Biochemist: A tryptophan stands out at this site on the target, an RCK N-terminal domain-containing protein. Its partner is a 70-residue minibinder.

Target sequence: MFVLIVGAGRVGSAVAKTALAAGHQVSVLDEDPLSHERLDVGEEGTWEDRGGRFTVGTALEIDALLEAGVEDADAFIAATDGDNTNLVIAQIAARRFQVERVIVRVMDPLRAAWYAEQGLETISPTAHAIDMFEKALGLD

Starting binder sequence: MTKAEKVILDGADAMTNQMSPEEAKKKVPRSEVEKLTIDELESAVEKYEIAKLPKAIEEMLKEVLEEKKQ

Predicted structure:
């Protein structure tokens, strides 16, 4: 599976490393070239030595998405720090490039729920954390 | 962040907060849109259409784009 991950923060870089280790093709796009370092933490060789692909650019620009391989992507993960960025680029991937599976991180749980009702596959870390704390206290 | 990126992200903010057309146009005022180049405006219109960003702002972007092409 070809996976394009936008955002190489703690979540995006961890998912990228796991997917590559599982034998998938993985491309990472981040506007900050220093984010590349997270892909090498705890690993032997560079991301590229291990078969990974890394592109510096903003996913708000079509040319950066093309360079990162969006036309070949089977899955697209929008995991930048910004909910609004993630929602815009997820819709570009789904509607402009017809990526089969688009998953978007939405930190605000109300926004995540609203977009999920509209058919977008969302992940809200905040909503999951709330559920986990409530379960821990027996409020489920 | 470029002026063009700000126009896109402010439109997304207006959409995700379900702003009225009036509130959305205050978020992305015409004076800021007029600072964009023709190429930036064409790109912004495309992104507004694809991402279903607020129609009130999209229409204003198209108006400014047409004025600059004359």
């Amino acid at each position: 599976m070809f996976v394009l991950i936008v955002g190489a923060g703690r979540v995006g870089s961890a998912v990228a490393k796991t997917a590559l280790a599982a034998g998938h093709q993985v491309s990472v796009l981040d506007e900050d070239p220093l984010s590349h370092e997270r892909l090498d933490v705890g690993e032997e060789g560079t991301w590229e030595d291990r078969g990974g692909r890394f592109t510096v650019g903003t996913a708000l620009e079509i040319d950066a998405l093309l360079e990162a391989g969006v036309e070949d992507a089977d899955a697209f993960i929008a995991a930048t720090d910004g909910d609004n960025t993630n929602l815009v680029i997820a819709q570009i991937a789904a509607r402009r490039f017809q990526v089969e599976r688009v998953i978007v991180r939405v930190m605000d749980p109300l926004r995540a729920a609203w977009y999920a009702e509209q058919g977008l596959e969302t992940i809200s870390p905040t909503a999951h954390a709330i559920d986990m704390f409530e379960k821990a206290l027996g409020l489920d | 962040m470029t002026k063009a990126e700000k126009v896109i992200l402010d439109g997304a903010d207006a959409m995700t907060n379900q702003m009225s057309p009036e509130e959305a146009k205050k978020k992305v005022p015409r004076s800021e849109v007029e600072k964009l180049t023709i190429d930036e405006l064409e790109s912004a219109v495309e992104k507004y259409e694809i991402a279903k960003l607020p129609k009130a702002i999209e229409e204003m972007l198209k108006e400014v784009l047409e004025e600059k092409k004359q």

How do they meet?

Structural biologist: Every structure and binding effect we discuss is computed, not measured. On binder helix 1, E5, I8, L9 and A12 lie across target L60, N84, T85 and V88, while D13 and T16 reach target R111. On helix 4, E46 and K47 pair with target R96 and E61, respectively, and I50 and A51 rest against the target helix bearing Q91 and I92. We compare each trial with the baseline, the best design so far.

Biochemist: Would you call D13S/T16L/K52E better, worse or a tie?

Structural biologist: Much worse, by prediction. Binder S13 loses the salt bridge to target R111 and the hydrogen bond to N84, while L16 offers only packing where threonine hydrogen-bonds to both. Those losses may outweigh the new salt bridge from binder loop residue E52 to target R95.

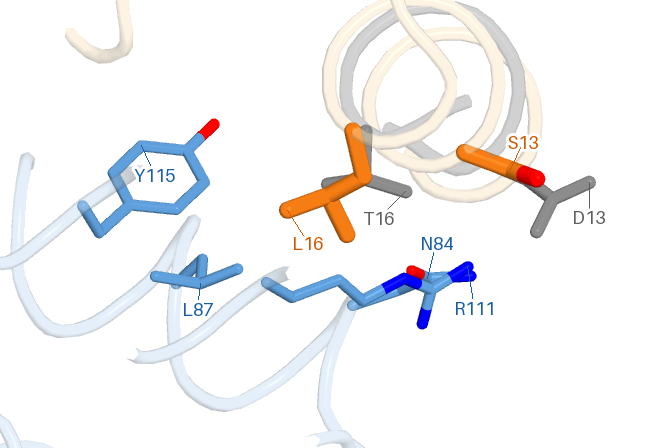
T16L and D13S, with old side chains in gray, new ones in orange, and target N84, L87, R111 and Y115 in blue. In every panel, a dashed line is a polar contact in that particular model; only those that persist from model to model count as bonds in the text.

Biochemist: Would D13E/Q18H/K47Q hurt the binder's grip?

Structural biologist: Yes, predicted binding weakens sharply. Binder E13 keeps aspartate's contacts, and loop residue H18 settles against target W114. Q47 touches target I92 but gives up lysine's bonds to E61 and the L60 backbone. That trade may be costly, though no substitution is isolated.

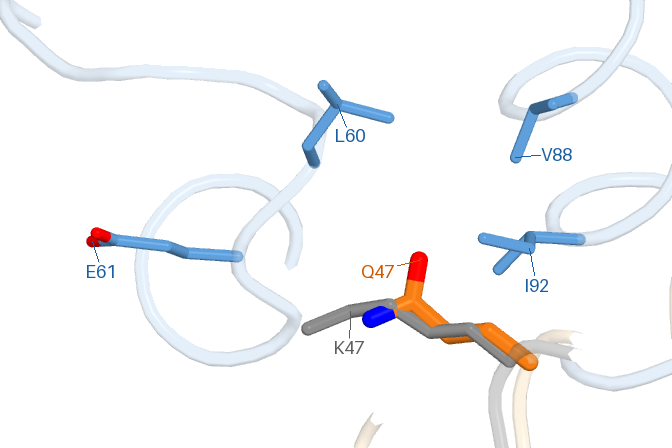
K47Q beside target L60, E61, V88 and I92.

Biochemist: If the baseline acquires D13K/I50Q/A51S, which way does binding move?

Structural biologist: Most likely far downward, with no reliable bound pose. Binder K13 would bring positive charge toward target R111, and Q50 and S51 would put polar groups against target I92 and V88. Either change could hurt.

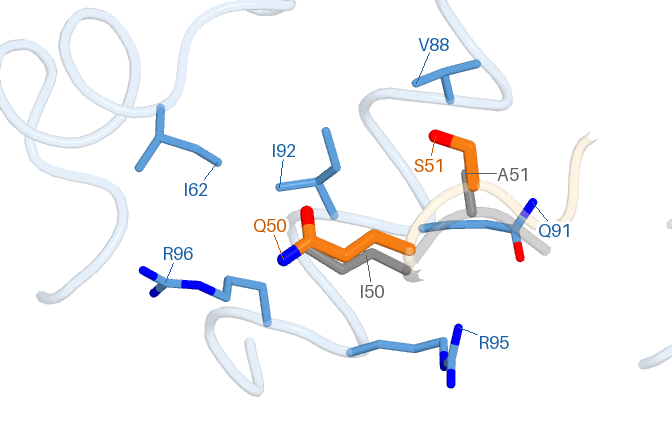
I50Q and A51S laid onto the baseline pose, near target V88, Q91, I92 and R96.

Biochemist: Verdict on A51Y?

Structural biologist: Predicted to be severely detrimental, leaving the binder's placement uncertain. Its alanine fits closely against target V88 and Q91, so there is probably no room for an aromatic ring.

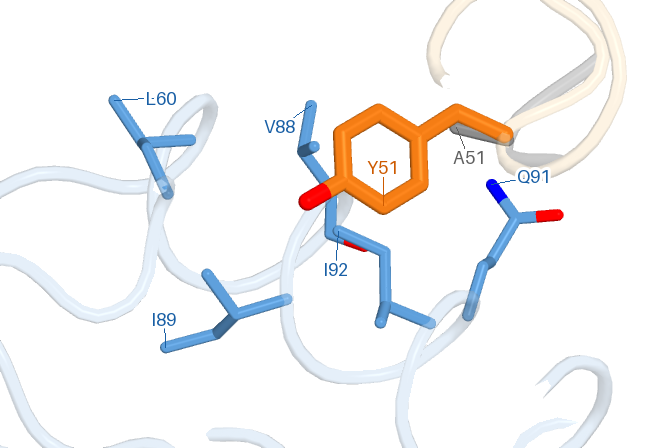
A51Y overlaid on the baseline pose, with target V88, Q91 and I92.

Biochemist: Is Q18Y an improvement on the baseline?

Structural biologist: Yes, a predicted improvement. The binder's glutamine only grazes target W114, whereas tyrosine lies against W114 and E117 and hydrogen-bonds to E117 and the W114 backbone. A ring with a polar tip seems to suit this mixed surface. Binder M15 and T16 also gain contact with the tryptophan. Q18Y joins the baseline.

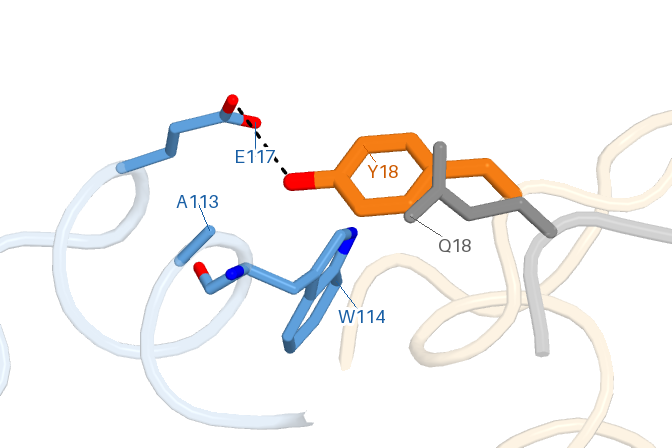
Q18Y with target A113, W114 and E117.

Biochemist: Does L9A/D13E/Y18M make this a weaker binder?

Structural biologist: Yes, far weaker in the prediction, and no dependable pose emerges. L9A trims a side chain that covers target L60, N84 and T85, while Y18M removes the ring and hydroxyl beside target W114. Lost packing is a plausible cause.

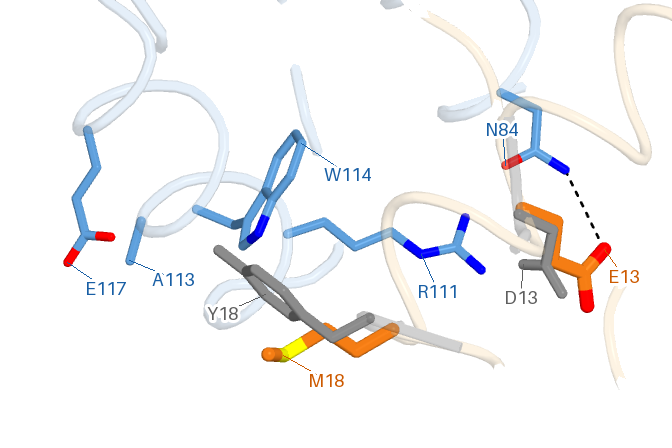
Y18M and D13E with target N84, R111, W114 and E117.

Biochemist: Better, worse or a tie for V7I/T16V/S43R?

Structural biologist: Predicted to be far worse, without a settled pose. T16V removes the hydroxyl available to bond with target R111. Binder V7 and S43 have no consistent target contacts, so the cause is unclear.

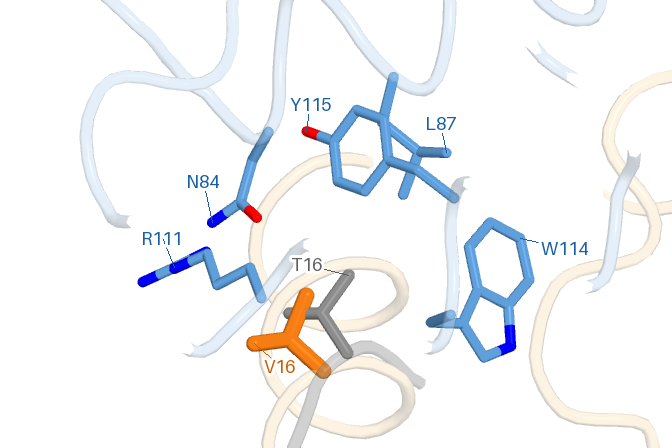
T16V placed on the baseline pose, near target N84, R111 and W114.

Biochemist: Would S43R alone hurt the grip?

Structural biologist: Yes, it is expected to weaken it greatly. On helix 4, binder R43 gains a salt bridge to target E61, but binder E46 loses its bridge to target R96. One new charge pair may come at another's expense.

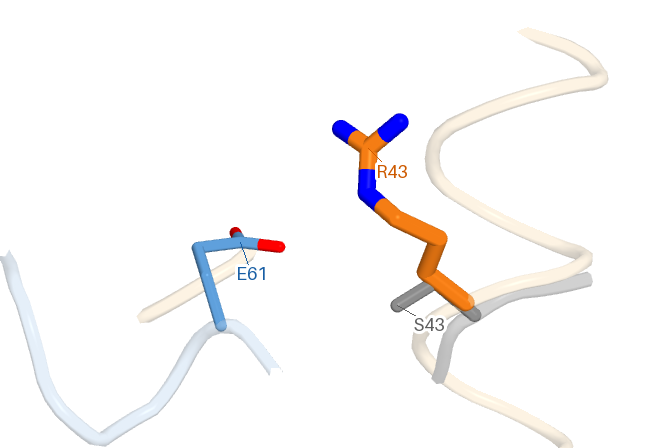
S43R beside target E61.

Biochemist: Suppose the baseline takes on I8V/A12T/D13H. Where does binding go?

Structural biologist: Steeply down, the prediction suggests, and the pose is unresolved. Binder V8 offers less surface to target V88, T12 may crowd target N84, and H13 lacks the negative charge that pairs with target R111. Their effects cannot be separated.

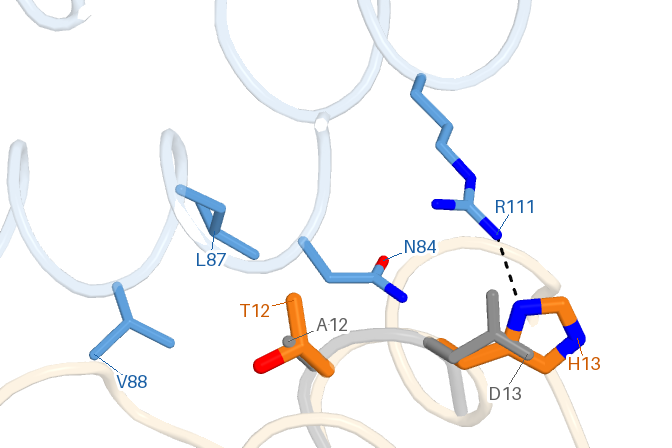
A12T and D13H with target N84, L87, V88 and R111.

Biochemist: Your verdict on E5R/E46K/E49Q?

Structural biologist: Strongly detrimental as computed, with no trustworthy pose. The binder loses acids beside target L60, R96 and R95, respectively. E46K could turn a salt bridge into repulsion, though it need not be the only cause.

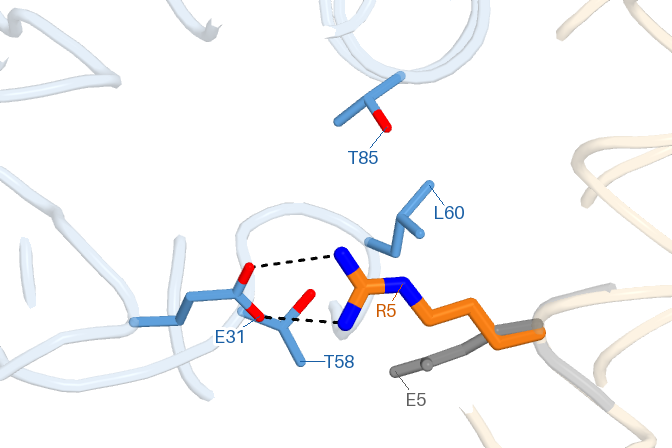
E5R with target E31, T58, L60 and T85.

Biochemist: Does T16V/S43R/K47I improve on the baseline?

Structural biologist: Yes, modelled binding improves, and all three carry forward. Binder V16 stays against target R111 and W114 without threonine's hydrogen bond, and R43 has no stable partner. I47 exchanges a hydrogen bond to the target's L60 backbone for nonpolar contact with I92. Binder E46 gains target I62, although Y18 and A51 shed some contacts. Since T16V/S43R fares badly alongside V7I, either K47I helps, V7I harms, or both.

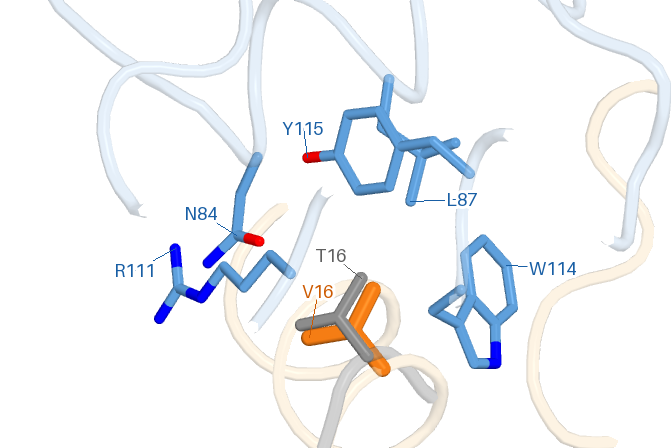
T16V with target N84, L87, R111, W114 and Y115.

Biochemist: Does I8L/A12G/M15F weaken the binder?

Structural biologist: Yes, greatly by prediction, and its position becomes uncertain. These substitutions reshape the side chains facing target V88, N84 and W114. Glycine may also loosen binder helix 1.

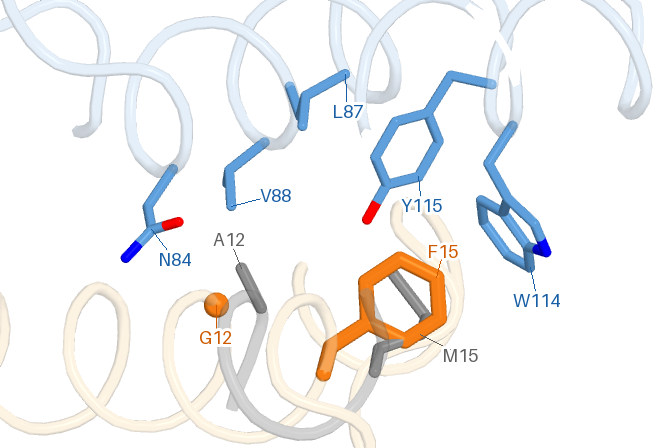
M15F and A12G with target N84, L87, V88 and W114.

Biochemist: How would you tag V16S/I47Y/A51V: better, worse or tie?

Structural biologist: Worse, by a wide predicted margin. Binder Y47 adds hydrogen bonds to the target backbone at L60 and I62, and V51 adds contact with target V88 and I92. However, binder S16 leaves target W114 and bonds to Y115, while binder Y18 loses its bond to target E117. The added contacts apparently fail to compensate.

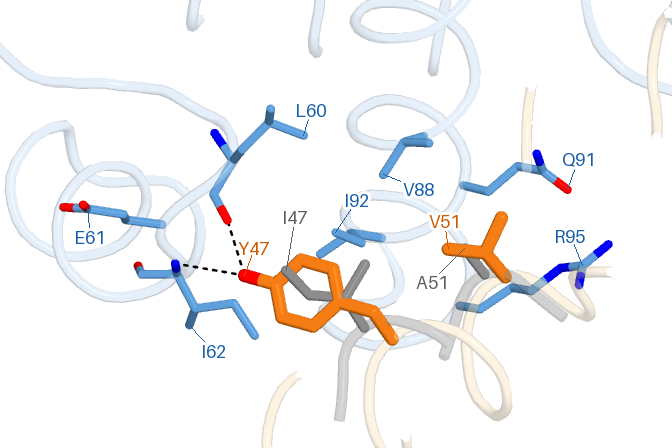
I47Y and A51V with target L60, I62, V88, Q91 and I92.

Biochemist: Would A4V/D13E/Y18Q loosen the binder's hold?

Structural biologist: No, it is predicted to tighten it, and this becomes the baseline. Binder E13 preserves the bonds to target N84 and R111, and binder R43 now leans against target E61. Yet V4, on helix 1, makes no lasting contact, and Q18 only brushes target W114. The contacts do not readily explain the gain.

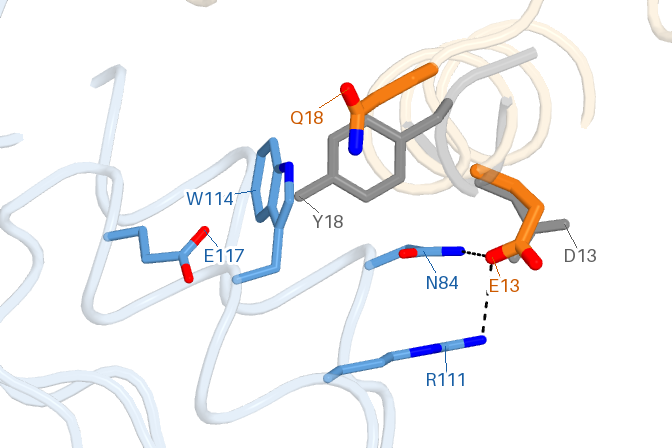
D13E and Y18Q with target N84, R111, W114 and E117.

Biochemist: With E13W/V16Y/R43L added, which direction would binding take?

Structural biologist: Most likely a long way down. Binder W13 and Y16 both rest on target R111, but glutamate's bonds to R111 and N84 disappear. L43 also gives up the salt bridge to target E61. Bulk seems a poor replacement for these charge pairs.

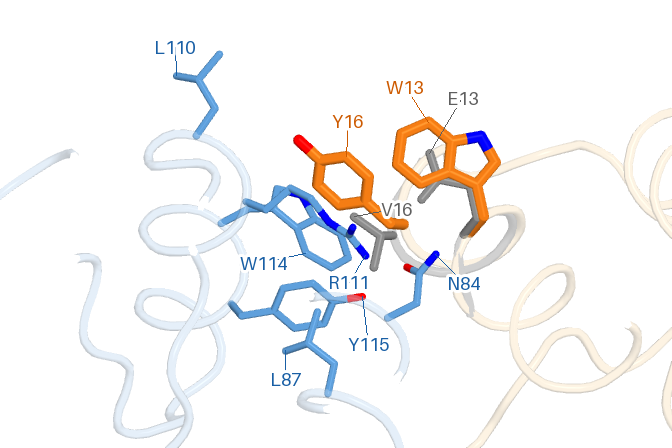
V16Y and E13W with target N84, R111, W114 and Y115.

Biochemist: What is the verdict on M15L/V16E/R43K?

Structural biologist: Highly detrimental, as modelled. Binder K43 keeps the bridge to target E61, but L15 loses target L87 and W114. Binder E16 pairs with target R111, while E13 loses both that arginine and target N84. The neighbouring acids may compete for one partner.

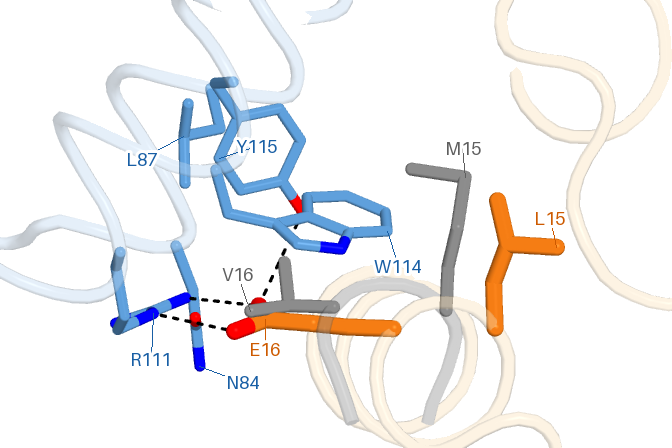
V16E and M15L with target N84, L87, R111, W114 and Y115.

Biochemist: Is V16S/D39E/R43E an improvement?

Structural biologist: No, a predicted step backward. Binder S16 again trades packing against target W114 for a hydrogen bond to Y115. E43 replaces the bridge to target E61 with a like charge, and either change could matter. Binder position 39, on helix 4, has no regular contact before or after.

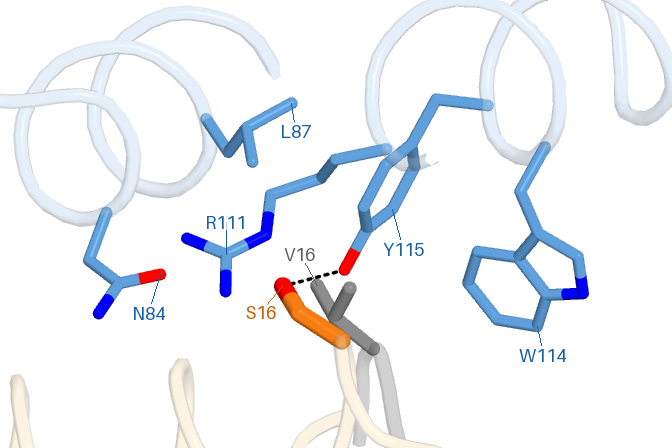
V16S with target R111, W114 and Y115.

Biochemist: Does I8R make for weaker binding?

Structural biologist: Yes, much weaker binding is expected, with no convincing pose. Binder I8 sits against target V88, and a long, charged side chain probably suits that nonpolar spot poorly.

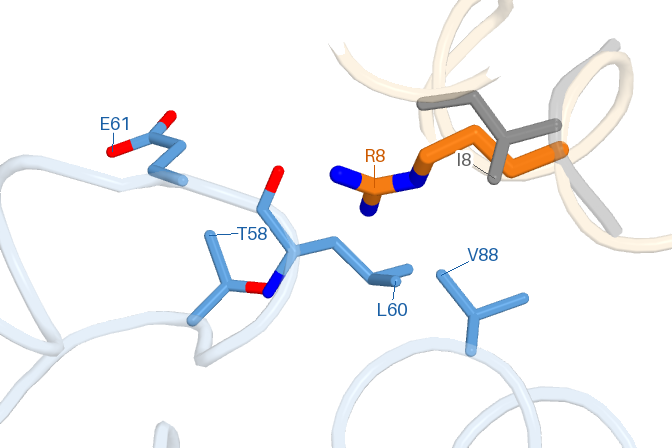
I8R laid onto the baseline pose, near target T58, L60, E61 and V88.

Biochemist: And A51Y on this baseline: better, worse or a tie?

Structural biologist: Again far worse in the prediction, with no secure placement. Binder A51 nestles against target Q91, its backbone bonded to target R95. Tyrosine presumably prevents that close approach.

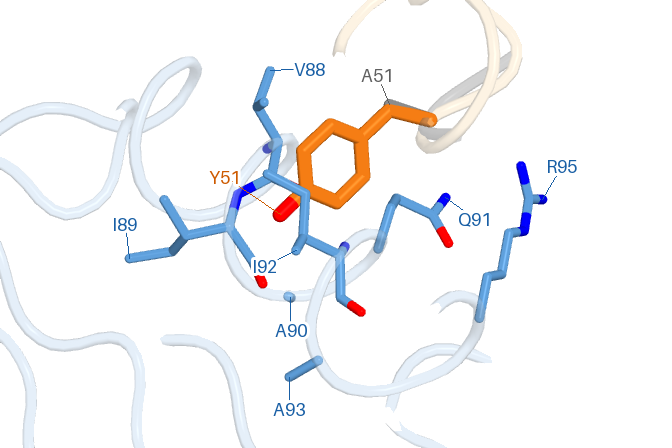
A51Y overlaid on the baseline pose, with target V88, Q91, I92 and R95.

Biochemist: Which design comes out best overall?

Structural biologist: The one carrying A4V/D13E/T16V/S43R/K47I, predicted to bind far better than the start, with a confidently modelled interface. Binder position 18 is back to glutamine.

Its sequence is: MTKVEKVILDGAEAMVNQMSPEEAKKKVPRSEVEKLTIDELERAVEIYEIAKLPKAIEEMLKEVLEEKKQ

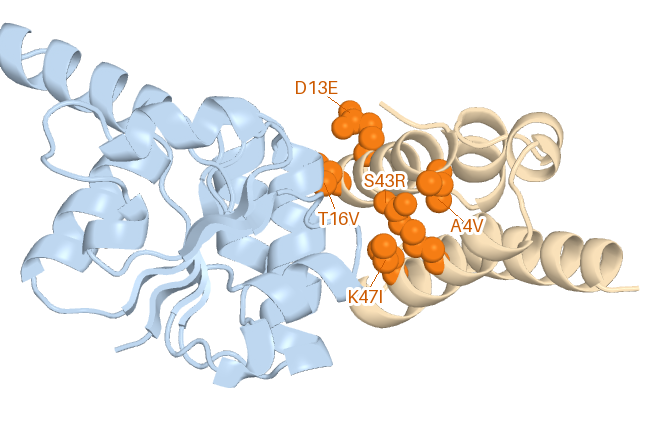
The final complex, with the target pale blue, the binder pale orange and side chains that differ from the start as orange spheres.

Biochemist: So what does this target want from a binder?

Structural biologist: The predictions favor snug nonpolar packing flanked by charge pairs, though most positions are judged from combined substitutions. On binder helix 1, that means I8 and L9 over target V88, L60 and T85, a small A12 beside target N84, and M15 and V16 against target W114. An acid at binder position 13 links target N84 and R111. Tyrosine at binder position 18 can help but is dispensable.

On helix 4, they favor I47 and I50 against target I92, E46 opposite target R96, and a small alanine at 51. Binder R43 pairs with target E61 in the best design, but is harmful when introduced alone earlier. They argue against tyrosine at 51, arginine at 8, and combinations that remove the acid at 13 or add a rival at 16. A new salt bridge or hydrogen bond always needs weighing against the contacts it displaces.